Designing a minibinder against a Bacteroidales nicotinamidase

The target is a nicotinamidase from Bacteroidales.

Target sequence: MENKRLLLIIDPQIDFISGTLPVPNAGEAMAELARYVANQGSNYATIVATTDWHPYHHMSFASENGPWPVHCVQNSIGAALPDDLIAACSNSGCPFVVLRKGNSADREEYSIMQNAASAALLDEIIGKEGITEIHVCGLAGNICVLNTLRDMVGKYGKAMLRVLADYAPSLDDGTELAQYLSENGIMTLRSRM

Starting binder sequence: DKEALIERAKRVLGDDIEVNFLPKYDGKLRVILMRRDENGNPATTLYTRESFEAFLREEEARQ

Backbone model:
Amino acid sequence: MENKRLLLIIDPQIDFISGTLPVPNAGEAMAELARYVANQGSNYATIVATTDWHPYHHMSFASENGPWPVHCVQNSIGAALPDDLIAACSNSGCPFVVLRKGNSADREEYSIMQNAASAALLDEIIGKEGITEIHVCGLAGNICVLNTLRDMVGKYGKAMLRVLADYAPSLDDGTELAQYLSENGIMTLRSRM
Amino acid sequence: DKEALIERAKRVLGDDIEVNFLPKYDGKLRVILMRRDENGNPATTLYTRESFEAFLREEEARQ
């Protein structure tokens, strides 16, 4: 039985790289991810990116008494994906799909699985393509990546999931994601091996 | 107390910071520290309460 792989790239957006809410080391990690996709993207049946896509007055913003700076506002430069990542994904030879979350002003959705429309589309892709292995990466390792992993373990089981840890930098020192992966026996992949 | 932790953070790190807290979504208090790095760029770090207090103790020891 041949493995059918999906690459899931969580929130690889400008505001999380160099904009209003940069994740430490995200610039280098997302540049390396773009090179990885340029070289290995054809080994995936589908590449999916998730995005925060917030209205201007989103409840998560400090201006709306939330905990975060204003970020990933709908149609803003900060919500965009980097040019090199777009090019790598678009030239991969497989479908490239972008899903959105956090688009209702009154709701925080750290995990793509918390957005009903996007979760249904992802589930449809997984089923239709016969996906047996999901490679997870993106930003931030200890927030949206971790929350998505928790939800996906619950829905699909841990055996299906792999984490590309080199492309999942965190807002902490990396400990929170690493502990979750170890405690739950979730496989970590090294991209250059 | 959140207010006391903010006041301590400002004493240690200076007034040019913001400290916010995530709602308890995993049963733990989470601290968001927002400041500028040495190049003037935004820098955001997420801590547990314990790791934030340890970070502040380390910074106090350097002063």

All structures and binding outcomes described here are computed predictions, not measurements.

Binding-wise, the S51K variant is predicted to be improved over the starting design. Ser51, in the binder's second helix, has no lasting contact with the target, whereas lysine forms a salt bridge with the target's Asp173. The binder's Thr44 also gains a contact with target Leu171. A long, positive side chain probably suits this acidic loop. The variant becomes the current lead.

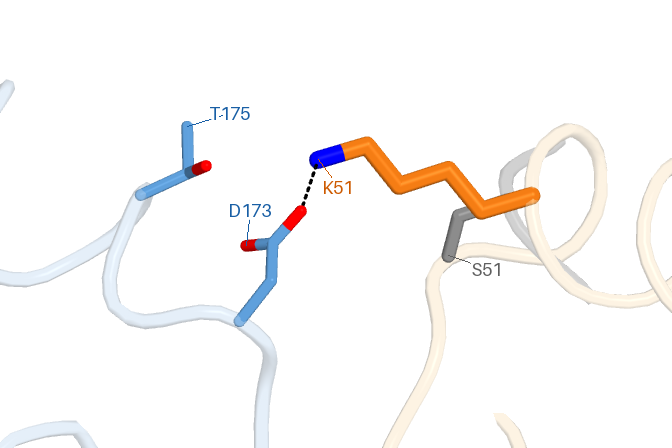
S51K beside target Asp173 and Thr175, with the old side chain in gray, the new one in orange and target residues in blue. Here and below, any dashes link polar atoms that lie close in one sampled model; the text follows the consensus of the predictions, so the two can differ.

With K51E, the binder is expected to bind far less avidly than the current lead. The lysine that paired with target Asp173 is gone, and no reliable bound arrangement emerges. Repulsion between two carboxylates is a likely cause. Lys51 stays.

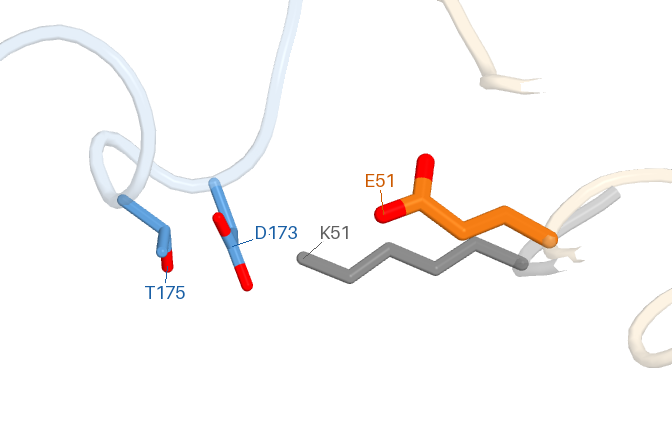
K51E with target Asp173 and Thr175.

If you make L46K in the current lead, predicted binding goes down sharply. Leu46, in the binder's third strand, rests against target Leu171, and their backbones share a hydrogen bond. With lysine, the binder cannot be placed with any certainty. Lysine has the same backbone groups, so the trouble is probably its charge in a hydrophobic contact. Leu46 is kept.

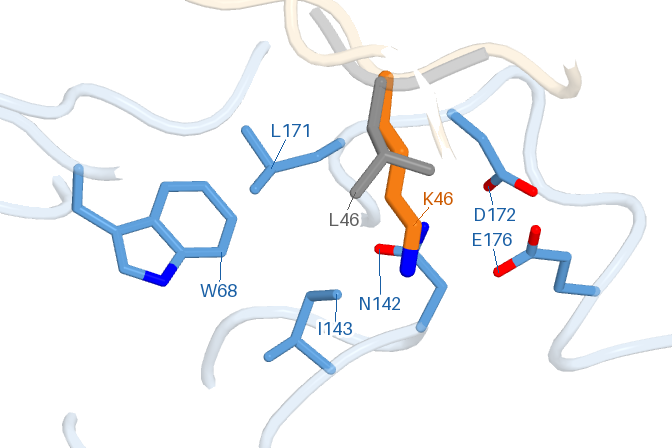
L46K superimposed on the earlier design's pose, with target residues including Trp68, Ile143 and Leu171.

For the variant combining I32T and K51D, computed affinity falls relative to the current lead. Ile32, in the binder's second strand, lies against target Pro67 and Trp68. The variant sits differently, with its Thr32 just grazing target Met59 and its Asp51 finding no steady partner in place of the salt bridge. Lost hydrophobic surface and reversed charge could each contribute, and neither substitution is kept.

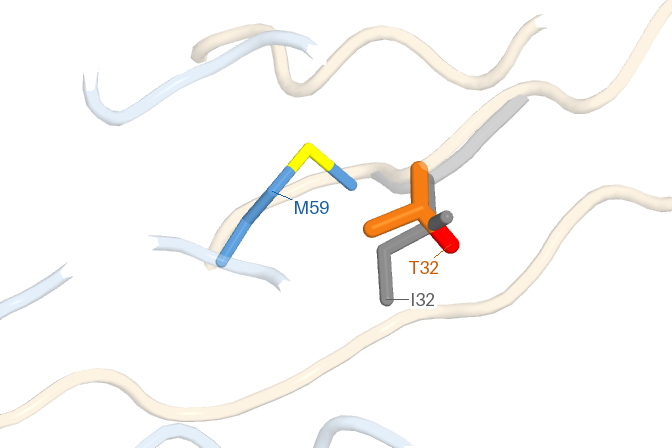
I32T near target Met59, with the old binder superimposed on the variant's pose.

In terms of binding, the F21Q variant is predicted to be impaired. Both phenylalanine and glutamine at this first-strand position only brush target Pro67. Elsewhere, the binder's Tyr25 trades target Arg150 for Tyr110. The direct contacts do not explain the loss, though the ring may help support the binder's own structure. The current lead stands.

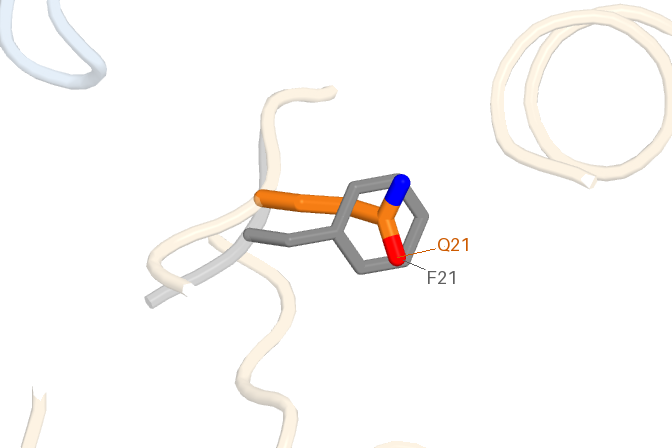
F21Q, with no target residue near enough to draw.

With T44S and K51S together, the modelled binder holds the target far less avidly. In the current lead, third-strand Thr44 touches target Leu21 and Leu171, while Lys51 pairs with target Asp173. The variant has no dependable bound position. The serines remove a methyl group at one site and a charge at the other, and their effects cannot be separated here. Both are dropped.

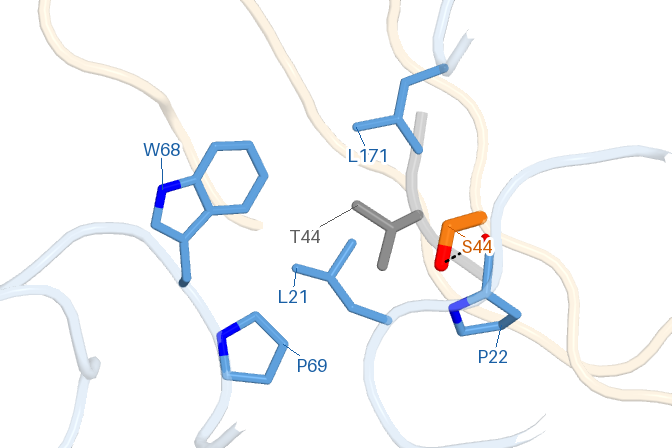
T44S among target Leu21, Pro22, Trp68, Pro69 and Leu171.

Make F21E in this binder, and predicted binding goes down steeply. Glutamate, like phenylalanine, hardly reaches target Pro67. The binder's Tyr25 shifts from target Arg150 to Asn147, and its Asp26 gains a salt bridge with that arginine. Both polar replacements of binder Phe21 thus rearrange contacts a few residues along, which suggests an indirect effect. Phe21 remains.

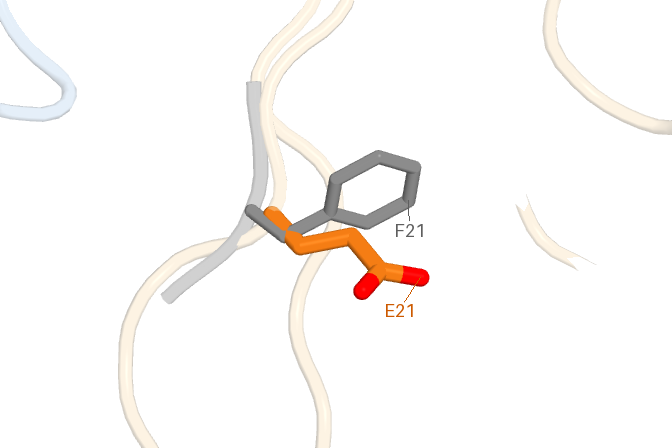
F21E, with no target residue within drawing distance.

For the L22F variant, predicted affinity stays about level. Leu22, in the binder's first strand, contacts target Pro67 and Trp68. Phenylalanine keeps both and also reaches target Tyr110 and Ile143. There seems to be room for a larger hydrophobic group, but extra contacts need not bring a gain. The current lead keeps leucine.

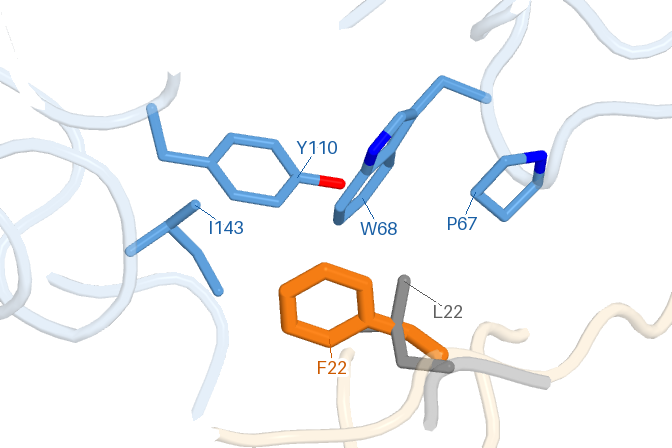
L22F with target Pro67, Trp68, Tyr110 and Ile143.

Binding-wise, the variant carrying M34H and R49P is predicted to be greatly improved. In the binder's second strand, histidine leans on target Pro69 as methionine does. In its second helix, neither Arg49 nor Pro49 has a steady target partner. Packing shifts elsewhere: binder Leu22 exchanges target Pro67 for Tyr110, and binder Leu46 gains target Trp68. Better seating against these aromatic residues may be the reason, but neither substitution can be credited alone. Both enter the current lead.

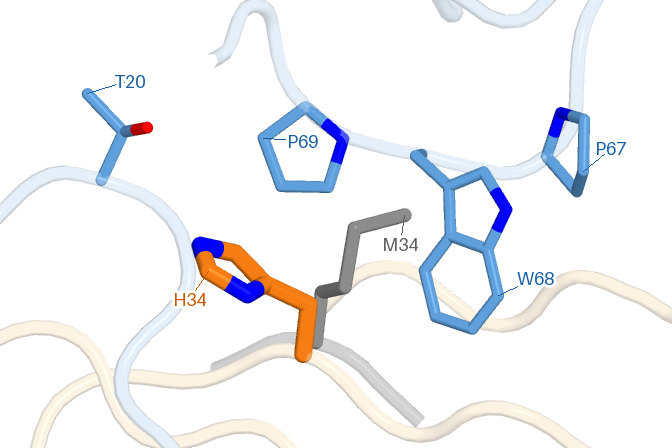
M34H with target Thr20, Pro67, Trp68 and Pro69.

With H34I, the binder is expected to bind much as before. Isoleucine preserves the contact with target Pro69, although binder Leu22 loses target Tyr110. The preceding gain therefore seems not to require histidine specifically. His34 is retained.

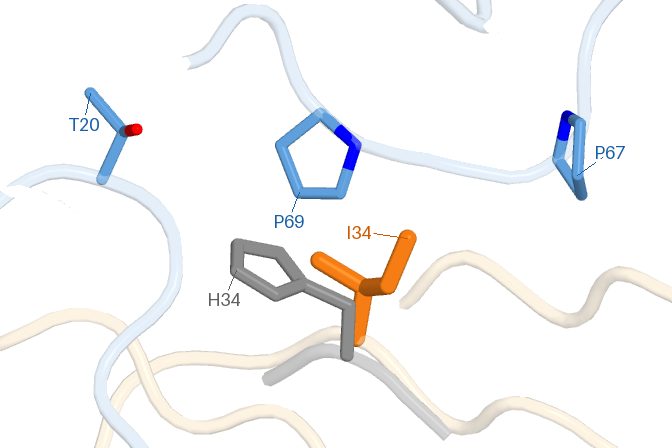
H34I with target Thr20, Pro67 and Pro69.

If you make Y25R in the current lead, predicted binding goes up. Tyr25, in a binder loop, lies against target Leu146 and Arg150. Arginine instead rests on and hydrogen-bonds to target Asn147, and forms a salt bridge with target Asp151. Its positive, hydrogen-donating tip plausibly matches this polar helix surface better than a phenol ring does. This variant is now the current lead.

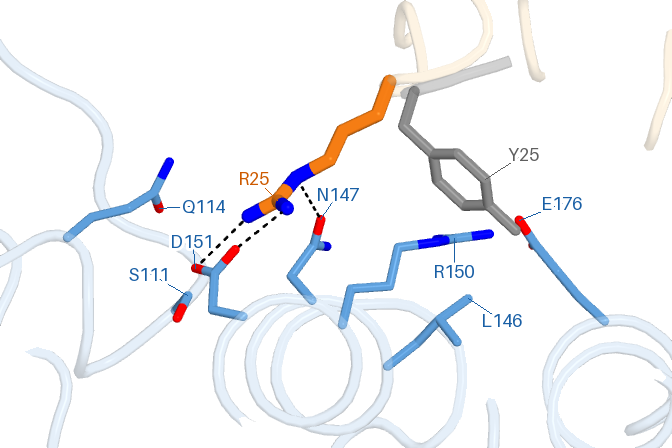
Y25R with target residues including Leu146, Asn147, Arg150 and Asp151.

For the I32F variant, computed affinity falls a long way. The binder adopts another orientation, with its Phe32 against target Met59 instead of Pro67 and Trp68. The ring is probably too bulky for the space that isoleucine fills, so hydrophobicity alone appears insufficient. Ile32 stays.

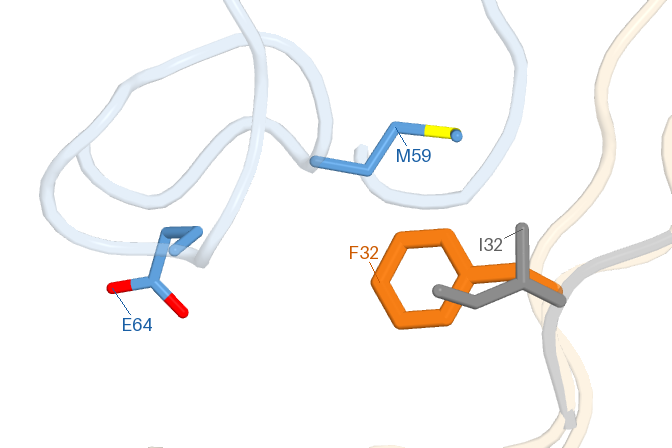
I32F near target Met59 and Glu64, with the old binder superimposed on the variant's pose.

As for binding, the variant with A43R and L46V is predicted to be severely impaired. Both positions lie in the binder's third strand. Alanine has no stable target contact, while arginine meets target Pro95. Valine touches target Ile86, giving up leucine's packing with target Trp68 and Leu171 and the backbone hydrogen bond. The strand appears to have left its site, though either substitution could be responsible. Neither is carried forward.

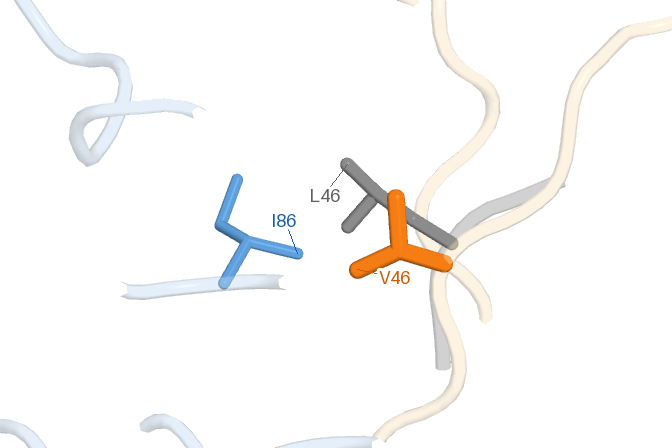
L46V near target Ile86, with the old binder superimposed on the variant's pose.

With D15E, the modelled binder holds the target about as avidly as before. Neither residue makes a lasting target contact from this binder loop, and the charge is conserved, which probably explains the indifference. The current lead is unchanged.

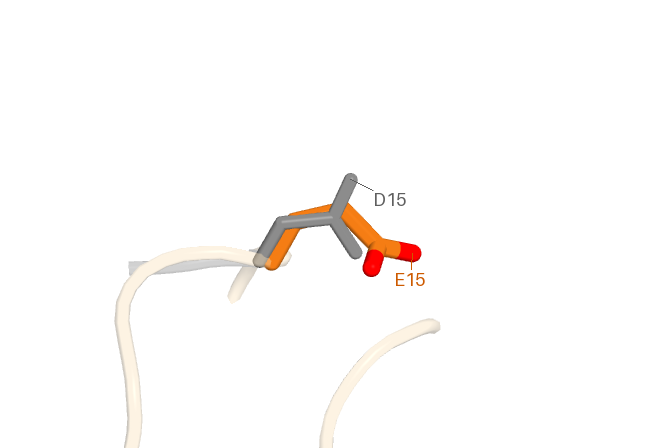
D15E, with no target residue close enough to show.

Make T44W, and predicted binding more or less stays put. Where threonine touches target Leu21 and Leu171, tryptophan spreads over target Leu21, Pro22, Trp68 and Pro69 and hydrogen-bonds to the backbone of target Thr20. However, binder Asn20 loses its hydrogen bond to the backbone of target Pro67, and binder His34 loses target Pro69. Gains and losses may cancel. Thr44 is kept.

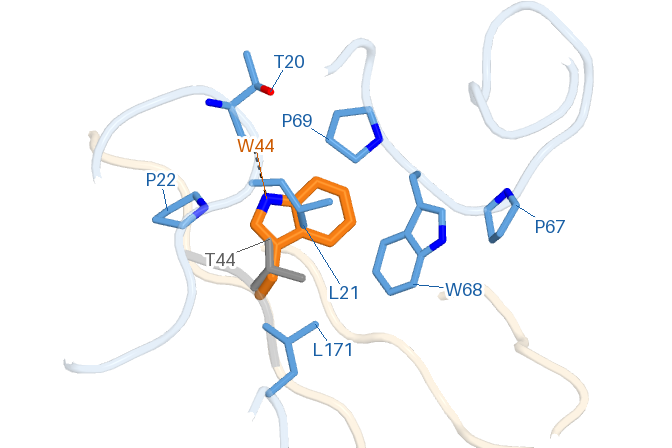
T44W with target residues including Thr20, Leu21, Pro22, Trp68 and Pro69.

For the I32V variant, expected affinity stays roughly level with the current lead. Valine keeps target Trp68 but no longer reaches Pro67, while binder Leu46 picks up target Ile143. A slightly smaller branched hydrophobic residue seems adequate here, but it is not adopted.

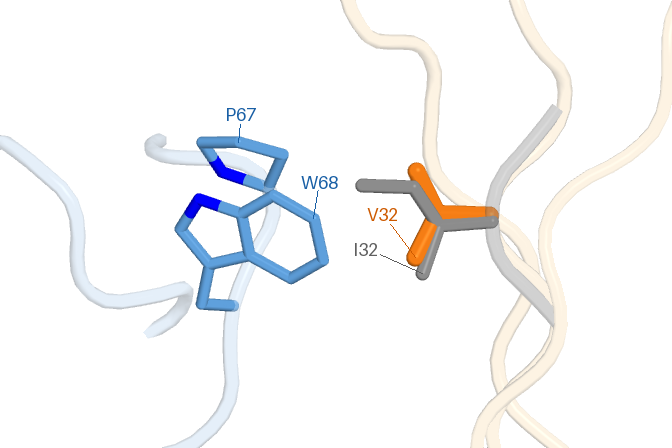
I32V with target Pro67 and Trp68.

The best design overall carries Y25R, M34H, R49P and S51K. It is predicted to bind far better than the starting design, with a confidently modelled interface.

Final binder sequence: DKEALIERAKRVLGDDIEVNFLPKRDGKLRVILHRRDENGNPATTLYTPEKFEAFLREEEARQ

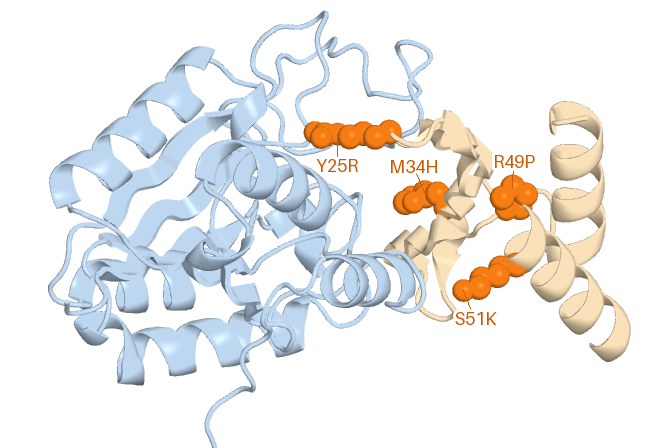
The whole final complex, with the target in pale blue, the binder in pale orange and side chains that differ from the start as orange spheres.

The predictions favor a binder whose strands lay well-fitting hydrophobic groups on the target's loops. Binder position 32 suits isoleucine or valine against target Trp68. Leucine suits position 46, where it meets target Trp68 and Leu171 and shares a backbone hydrogen bond with the latter. Other binder positions are more permissive: 22 accepts leucine or phenylalanine, 34 histidine or isoleucine, and 44 threonine or tryptophan. The binder's Pro49 is worth keeping, though its benefit is seen only together with a change at 34.

Around that packing, the predictions favor positive side chains facing the target's acids, with arginine at binder position 25 for target Asn147 and Asp151, and lysine at 51 for target Asp173 and Thr175. Binder Lys24 and Arg30 also pair with target Glu176, and binder Asn20 and Pro42 meet target Pro67 and Pro22 respectively, although these positions are untested. What the predictions advise against in the binder is an acid at 51, lysine at 46, a bulky ring at 32, and polar replacements for Phe21, however little that residue touches the target.